# Minibinder substitutions at the FliW interface

The target is the flagellar assembly factor FliW from Aneurinibacillus.

Target sequence: MMRTLQTSLFGEITYSTEEIYVFEEGIPGFSNLKEFIFLKVEDSPFTVMHAVAEDTYFFLIDPFERYGKYEFSLNQSAREKLGAEKREDILCYAIVVLREPLMDSTANLSAPIIINRETRRGLQFILEQSPYSVRTPLFRVEKTAEQEAEKR

Starting minibinder: MDREDLTQIELERYAESEVERELRRRRRRGERNGYDPDAEEGSLRLYREESEGRRRPSEIPEPVEDDGESFERFLRILEELVLLIEAARR

Predicted starting complex, target first:
């Protein structure tokens, strides 16, 4: 079944109801938003997670492509909520927070977005015991200007 | 919270703070979720495939190194995202 959604980013879009991911509990701060579509931004590493019920959206990246030392385990409770049986069905994203200057933009590695492309279920998975930050830099932190001036 | 009045950047900051509050609440209650190195049977490990075989690399993830061309492209894409957001608000 095809539906339309009015989006501020992309204007009116058409999507199949089979593209909807169900977040039974929403995500923190947005418990009322339980249905999302995932829209790839062409020629970029970004995906937009867009609510179906309203014009609310988040920019996402694949943290395994952006960061070299990121790993965690989905516990059995999360696997059951997702209906997850195989790793290949699981997609993982981190929400991006755009900052000023853009060099300071961050990704939330403490609470990745997890979806199962077979069951069309999703959740935001809270990693309370991890060393990861809610504000992980998207760009490598360069040596300070002092170190650069010292080399000169 | 009246989300309809927030700019996109403010909404992102709100979402960030809500996760942070939830993390603190769970840590106070002693919950162990998702990262436990003694993961129970039935857990599913997610990692970058090139790190397979390496247990617990360095604790702090860093972005993969960008060459100058990739860095400029990524930054330009972020600039385009900001322009999209601003055009959406008018």
């Amino acid at each position: 079944m095809m539906r339309t959604l009015q989006t501020s980013l992309f204007g009116e879009i058409t999507y199949s109801t089979e593209e909807i991911y169900v977040f039974e509990e929403g995500i923190p701060g947005f418990s009322n938003l339980k249905e999302f579509i995932f829209l790839k931004v062409e020629d970029s590493p970004f995906t937009v997670m867009h609510a179906v019920a309203e014009d609310t959206y988040f920019f996402l990246i694949d943290p395994f492509e952006r960061y070299g030392k990121y790993e965690f385990s989905l516990n059995q409770s999360a696997r059951e909520k997702l209906g997850a049986e195989k790793r290949e069905d699981i997609l993982c994203y981190a929400i991006v927070v755009l900052r000023e200057p853009l060099m300071d933009s961050t990704a939330n590695l403490s609470a990745p977005i997890i979806i199962n492309r077979e069951t069309r279920r999703g959740l935001q998975f809270i990693l309370e015991q991890s060393p990861y930050s809610v504000r992980t830099p998207l760009f490598r932190v360069e040596k300070t200007a002092e170190q650069e001036a010292e080399k000169r | 919270m009246d989300r309809e009045d927030l700019t996109q950047i403010e909404l992102e900051r709100y979402a960030e703070s809500e996760v942070e509050r939830e993390l603190r609440r769970r840590r106070r209650r002693g919950e162990r979720n998702g990262y436990d190195p003694d993961a129970e049977e039935g857990s599913l490990r997610l990692y970058r495939e090139e790190s397979e075989g390496r247990r617990r690399p360095s604790e702090i993830p860093e972005p993969v190194e960008d060459d100058g061309e990739s860095f400029e492209r990524f930054l330009r894409i972020l600039e385009e995202l900001v322009l999209l957001i601003e055009a959406a608000r008018r």

All structures and outcomes here are computed, not measured, and each effect comes from comparing predicted interfaces.

## The two helices and the loops between them

Step 1 makes the substitutions D66E and L84M. The binder's Asp66, in a loop, forms a salt bridge with target Arg66, and its Leu84, in helix 2, rests against target Leu9. The pair is predicted to boost binding and becomes the current lead. Glu66 keeps the bridge, while Met84 reaches both Leu9 and Phe10 on the target. A longer, flexible side chain may cover this hydrophobic patch better, although neither substitution is tested alone.

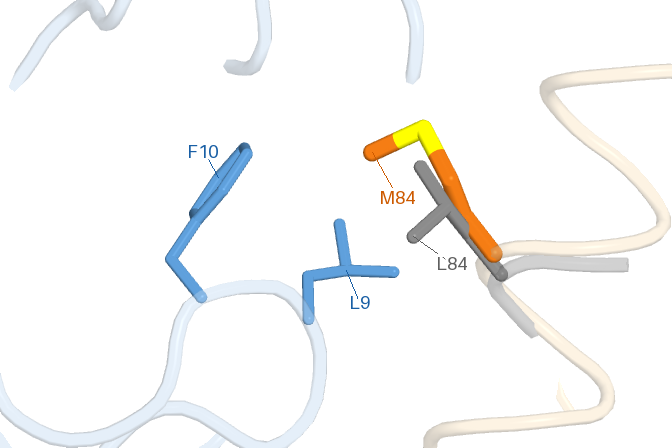
L84M beside target Leu9 and Phe10, with the old side chain in gray, the new one in orange and target residues in blue. Each close-up shows one of several predicted models, with close polar atoms joined by dashes; some don't hold up in repeat predictions, and the text doesn't count them.

Step 2 tries E18A and E31D. Glu18 in helix 1 lies against target Pro28 and Gly29, and Glu31 in the following loop sits near the like-charged target Glu128. Predicted binding is essentially unchanged, so the current lead stays. Ala18 retains only the Pro28 contact, suggesting that a long side chain is optional here. Asp31 gains a backbone hydrogen bond to target Gln129 but still puts one acid beside another.

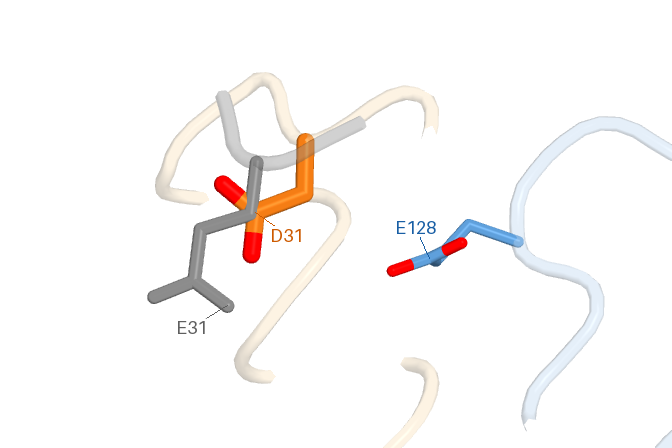
E31D next to target Glu128.

Step 3 changes two loop residues with I60F and E62Q. Ile60 only grazes target Pro131, while Glu62 has a salt bridge to target Arg140 and a backbone bond to target Gly68. The variant ties with the current lead in silico and is set aside. Phe60 makes fuller contact with the proline, and Gln62 keeps the backbone bond while hydrogen-bonding to the arginine. A neutral polar partner seems sufficient for Arg140.

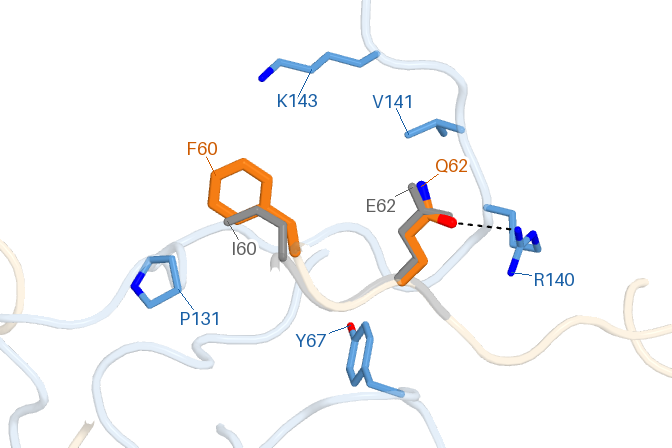
E62Q and I60F with target Tyr67, Pro131 and Arg140.

Step 4 introduces Q8W and L81F. Gln8 in helix 1 lies along target Tyr57 and hydrogen-bonds to its backbone, and Leu81 in helix 2 sits against target Phe46 and Phe59. This pair is predicted to destabilize the complex severely and is dropped. Trp8 leaves Tyr57 for target Leu98, and binder Tyr14 loses its hydrogen bond to target Gly29. Phe81 keeps both aromatic partners and adds target Val41. Lost polar anchors, crowding by the larger rings, or both could be responsible.

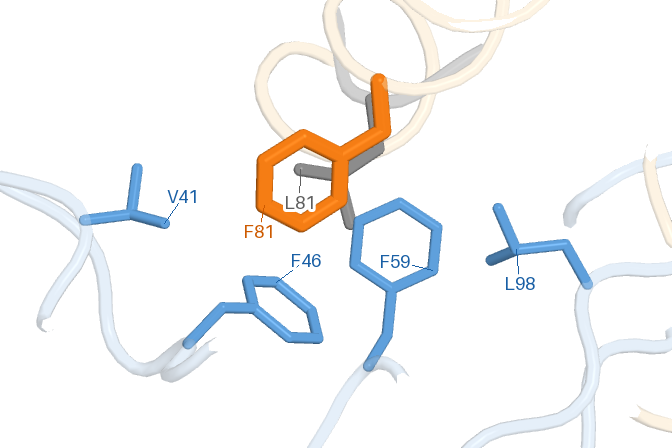
L81F among target Val41, Phe46, Phe59 and Leu98.

## The short strand and its approaches

Step 5 combines the loop substitutions R32Q, E40Q, E41S and R55H. Arg32 bonds through its backbone to target Glu128, Glu40 brushes target Asn75, and Glu41 and Arg55 have no lasting partners. No real change in binding is predicted, and the current lead stands. Gln32 now leans on target Gln129, His55 skims target Glu71, and Gln40 and Ser41 make no consistent contact. These side chains probably contribute little to the interface.

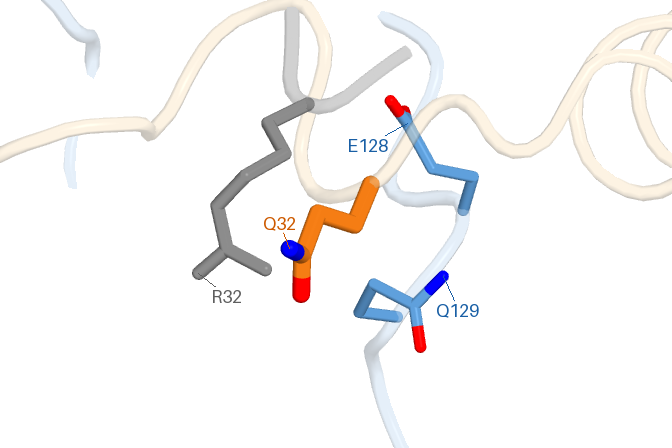
R32Q near target Glu128 and Gln129.

Step 6 puts L44K and L46F in the binder's strand. Leu44 contacts target Leu74, Arg79 and Arg87, and Leu46 nestles among target Phe64, Phe72, Leu74, Arg87 and Ile90. Their backbones pair with Leu74 and Phe72, respectively. In silico the variant performs about as well as the current lead, which is retained. Both new side chains touch fewer residues, and the neighboring binder Arg45 and Tyr47 lose contacts. Both backbone pairings survive, however, which may explain the tolerance.

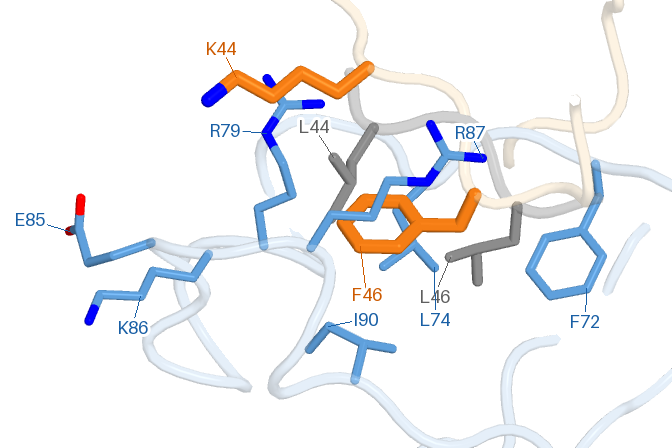
L46F and L44K with target Phe72, Leu74, Arg79, Arg87 and Ile90.

## The helical faces and their neighbors

Step 7 tests R13E, L23M, F71Q and E79Q. In helix 1, Arg13 touches target Val97 and the like-charged Arg99, and Leu23 meets target Ile126 and Glu128. In helix 2, Phe71 contacts target Met103 and Phe139, and Glu79 contacts target Leu102. Predicted stability hardly moves, so none is kept. Glu13 forms a salt bridge with Arg99 and Gln79 stays on Leu102, but Met23 holds only Ile126 and Gln71 scarcely reaches Phe139. Better charge pairing may be offsetting poorer packing.

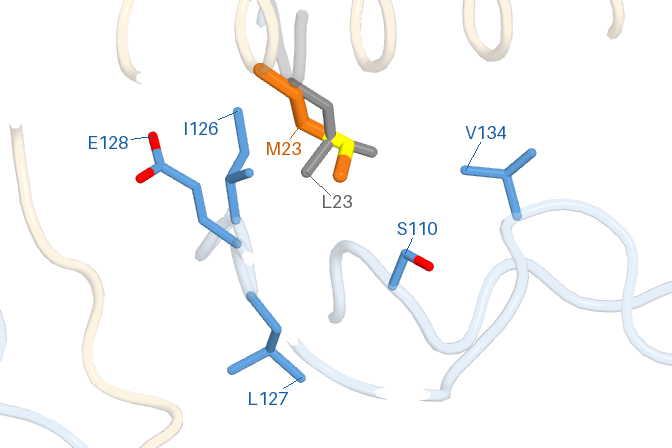
L23M with target Ser110, Ile126 and Glu128.

Step 8 brings R13V, E20I, R45Y and E59S. Arg13 again starts beside target Val97 and Arg99, while Glu20 touches target Val134 and forms a salt bridge with Arg135. Arg45 in the strand pairs with target Glu71, and Glu59 in a loop skirts target Lys69 and Tyr132. The result is level with the current lead in silico and is not carried forward. Val13 escapes the like charge, Ile20 keeps only Val134, Tyr45 hydrogen-bonds to Glu71, and Ser59 stays peripheral. Neither lost salt bridge appears essential.

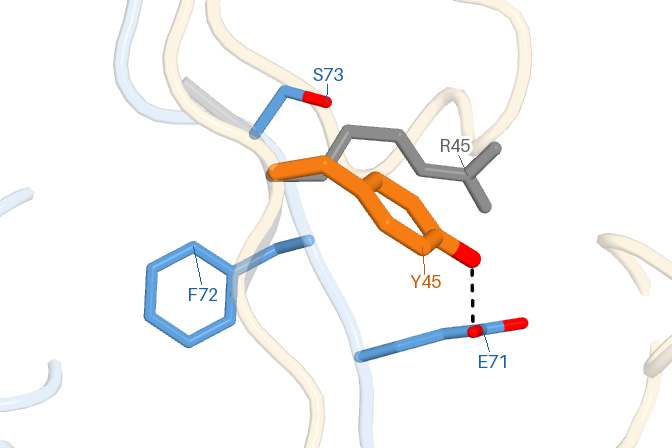
R45Y alongside target Glu71, Phe72 and Ser73.

Step 9 applies L23F, P63I, L81E and A88H. Leu23 rests on target Ile126 and Glu128, and the loop residue Pro63 fits against target Tyr67, Leu138, Phe139 and Arg140. In helix 2, Leu81 meets target Phe46 and Phe59, and Ala88 meets target Ser8 and Leu9. The set is predicted to diminish binding sharply and is discarded. The binder shifts, leaving Ile63 by target Lys40 and Glu42 and Phe23 by target Ser110, Ile126 and Leu127. Glu81 abandons the aromatic rings, and His88 finds no steady partner. Removing the rigid proline and placing a charge at a hydrophobic site are both plausible causes.

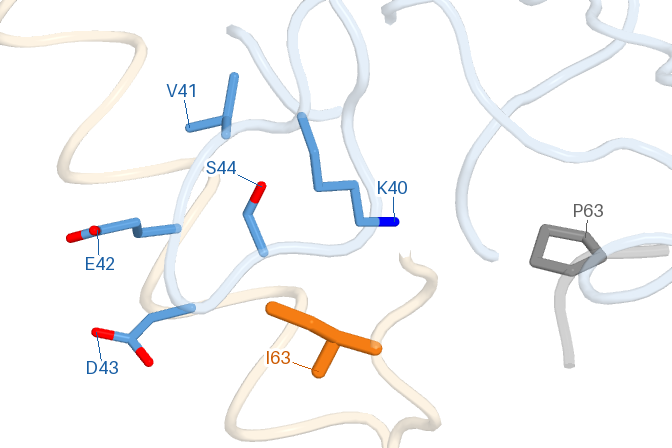
P63I near target Lys40, Val41 and Glu42, with the old binder superimposed on the new pose.

Step 10 shortens two side chains through E65D and L78V. Glu65 in the loop lightly touches target Arg140, and Leu78 in helix 2 sits among target Phe46, Leu102, Leu138 and Phe139. The complex is predicted to be about as stable as before, leaving the current lead in place. Asp65 settles against Arg140, and Val78 gives up only Leu138. A smaller hydrophobic residue apparently still serves this pocket.

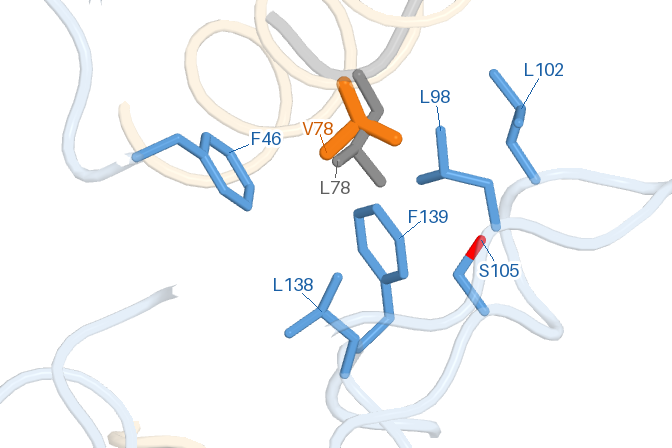
L78V among target Phe46, Leu102, Leu138 and Phe139.

Step 11 consists of I9Q, L23M, N33P and S51D. In helix 1, Ile9 contacts target Leu98, and Leu23 contacts target Ile126 and Glu128. In the loops, Asn33 makes a backbone hydrogen bond to that same Glu128, and Ser51 grazes target Gly68. This variant outperforms the current lead in silico and replaces it, with all four substitutions carried forward. Gln9 draws back from Leu98, and Met23 spans target Ser110 and Ile126. Pro33 lies against target Glu128 and Gln129, and Asp51 hydrogen-bonds to the backbone of target Lys69. A stiffer loop and an added polar anchor may help. L23M also appeared in the neutral step 7, and no single substitution can be credited.

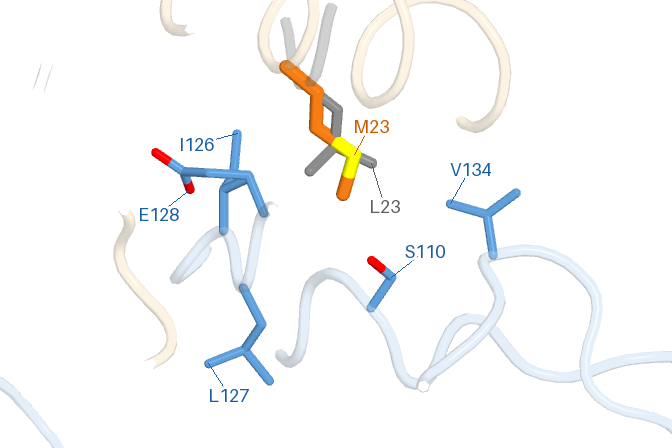
L23M shown with target Ser110, Ile126, Leu127 and Glu128.

## The strand and the surrounding contacts

Step 12 pairs L44I with D67S. Leu44 contacts target Leu74, Arg79, Lys86 and Arg87, while Asp67 in the loop only brushes target Lys143. Binding is predicted to stay much the same, and the current lead holds. Ile44 keeps the backbone pairing with Leu74 and trades Lys86 for target Ala84, while Ser67 has no stable contact. As in step 6, the backbone at position 44 seems to matter more than the side chain.

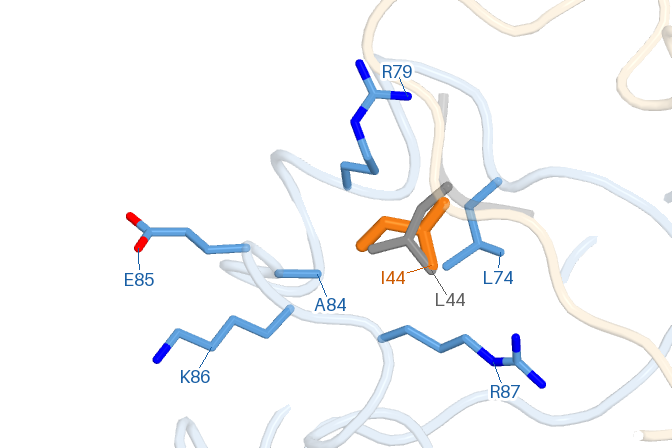
L44I with target Leu74, Arg79, Ala84, Lys86 and Arg87.

Step 13 makes A15M, L44K, E66W and L78Y. Ala15 in helix 1 tucks against target Phe30 and Phe58, and Leu44 pairs with target Leu74. Glu66 bonds to target Arg66 and Lys143, and Leu78 occupies the pocket by target Phe46 and Phe139. The variant underperforms badly in silico and is rejected. The binder cannot be placed reliably, so there are no new contacts to interpret. Since L44K was tolerated in step 6, suspicion falls on the added bulk at 15, 66 and 78, or the lost salt bridge.

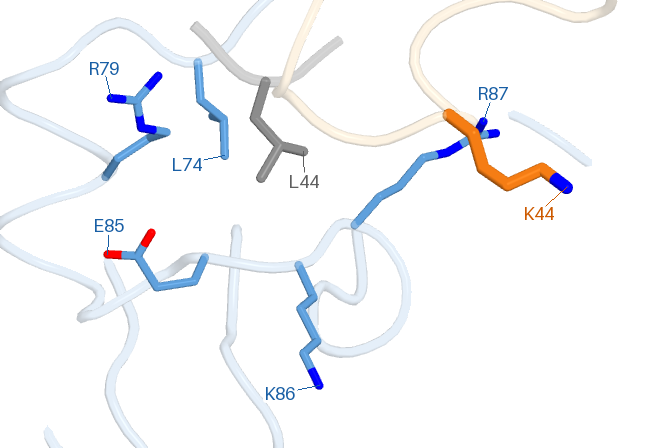
L44K near target Leu74, Arg79 and Arg87, with the variant overlaid on the earlier design's pose.

Step 14 tries M23Q, L46Y, E59V and L81E. Met23 touches target Ser110 and Ile126, and Leu46 sits among target Phe64, Phe72, Leu74 and Ile90. Glu59 now has a salt bridge to target Lys69, and Leu81 lies against target Phe46 and Phe59. Together they are predicted to destabilize the complex greatly, so the current lead remains. Gln23 hydrogen-bonds to Ser110, Tyr46 keeps its backbone pairing but loses Phe64, and Val59 touches Lys69 without the bridge. Glu81 again leaves both phenylalanines, making it a likely contributor, though it is never isolated.

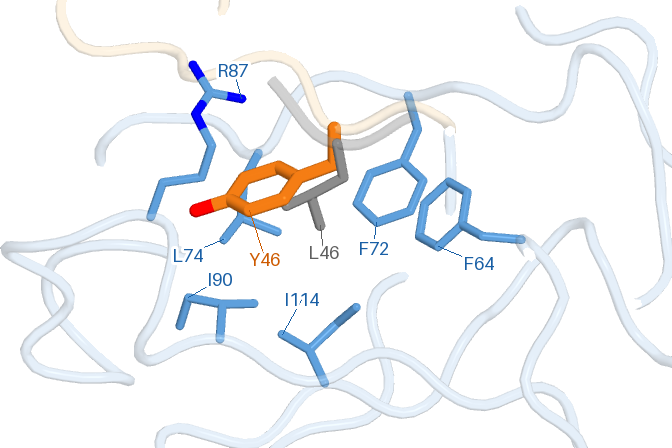
L46Y among target Phe64, Phe72, Leu74, Arg87 and Ile90.

## Helix 1 and the start of helix 2

Step 15 combines Y14A, E18G, E62R and F71L. Tyr14 covers target Gly29 and Phe30 and hydrogen-bonds to the Gly29 backbone, while Glu18 meets target Pro28 and Gly29. Glu62 pairs with target Arg140, and Phe71 contacts target Met103, Phe139 and Gln147. These substitutions are predicted to diminish binding and are not adopted. Ala14 keeps only Phe30, Gly18 hardly makes contact, Arg62 loses the salt bridge, and Leu71 keeps only Phe139. Milder changes at 18 and 62 were tolerated, as was glutamine at 71. That points toward the lost tyrosine, a helix-weakening glycine or the charge reversal.

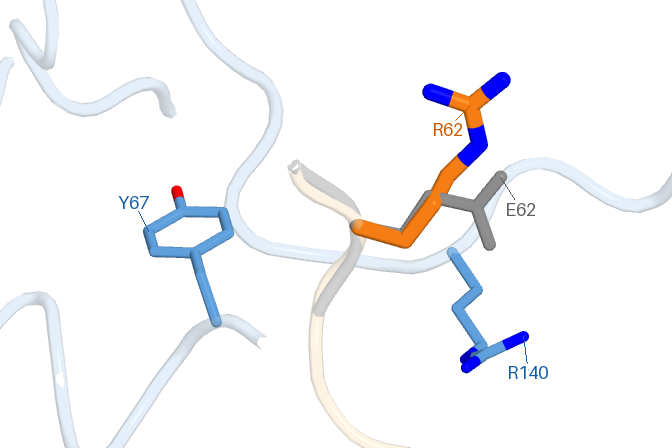
E62R beside target Tyr67 and Arg140.

Step 16 introduces L11K, E16N, V19S and F71W. In helix 1, Leu11 rests on target Phe30, Glu16 forms salt bridges with target Arg99 and Arg135, and Val19 touches target Ala111. Phe71 meets target Met103, Phe139 and Gln147. In silico the variant underperforms by a wide margin, and the current lead is kept. Lys11 adds a hydrogen bond to target Thr56, Asn16 and Ser19 both bond to target Asn108, and Trp71 keeps Met103 and Phe139. The new hydrogen bonds probably fail to repay the lost salt bridges and hydrophobic character. Binder Tyr14 also loses its bond to target Gly29.

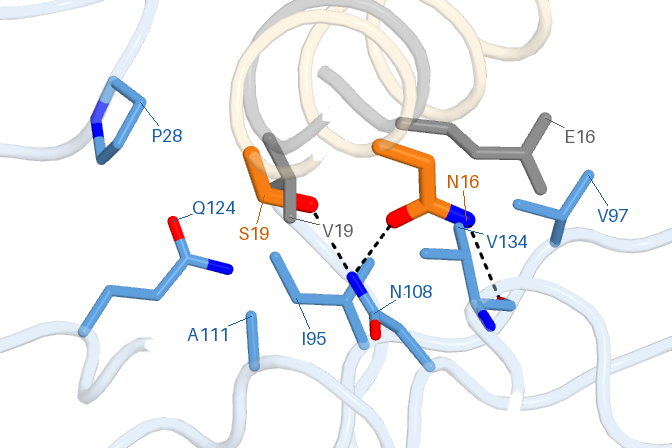
E16N and V19S with target Val97, Asn108, Ala111 and Val134.

## The whole interface

The best design overall comes from step 11. It carries I9Q, L23M, N33P, S51D, D66E and L84M, outperforms the starting design in silico, and has a confidently predicted interface.

Final sequence: MDREDLTQQELERYAESEVEREMRRRRRRGERPGYDPDAEEGSLRLYREEDEGRRRPSEIPEPVEEDGESFERFLRILEELVLMIEAARR

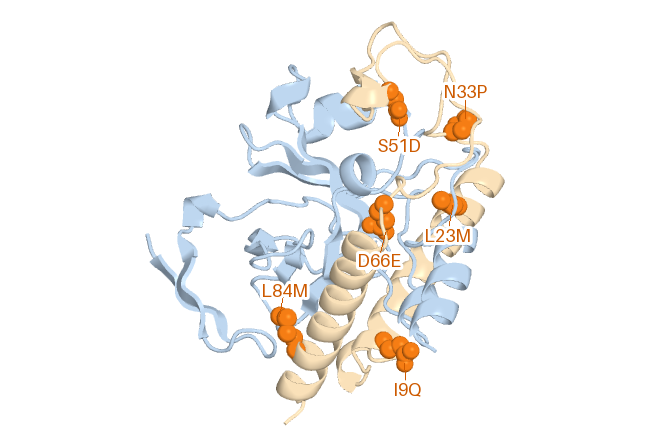
The final complex, with the target in pale blue, the binder in pale orange and side chains that differ from the start as orange spheres.

Because substitutions came in groups, the preferences at individual positions are inferences. On helix 1, the predictions favor keeping Gln8 and Tyr14 for hydrogen bonds to the target's backbone, and Glu16 between the target's Arg99 and Arg135. They also favor nonpolar Leu11 and Val19, a small Ala15 against target Phe30 and Phe58, and leucine or methionine at 23.

In the middle of the binder, the predictions favor a strand that pairs with target Phe72 and Leu74, with a hydrophobic residue at 46 and more freedom at 44. The preferred loops have Pro33, Asp51 and Pro63, glutamate or glutamine at 62 facing target Arg140, and glutamate at 66 facing target Arg66.

On helix 2, the predictions favor moderately sized hydrophobic side chains: leucine or valine at 78, Leu81 against target Phe46 and Phe59, and Met84 by target Leu9 and Phe10. Binder Phe74 also lies on this face but is untested. The changes to avoid are those that accompany predicted losses, chiefly a charge at 81, larger side chains at 8, 15, 78 or 81, a positive residue at 62, and removal of Tyr14, Glu16 or Pro63.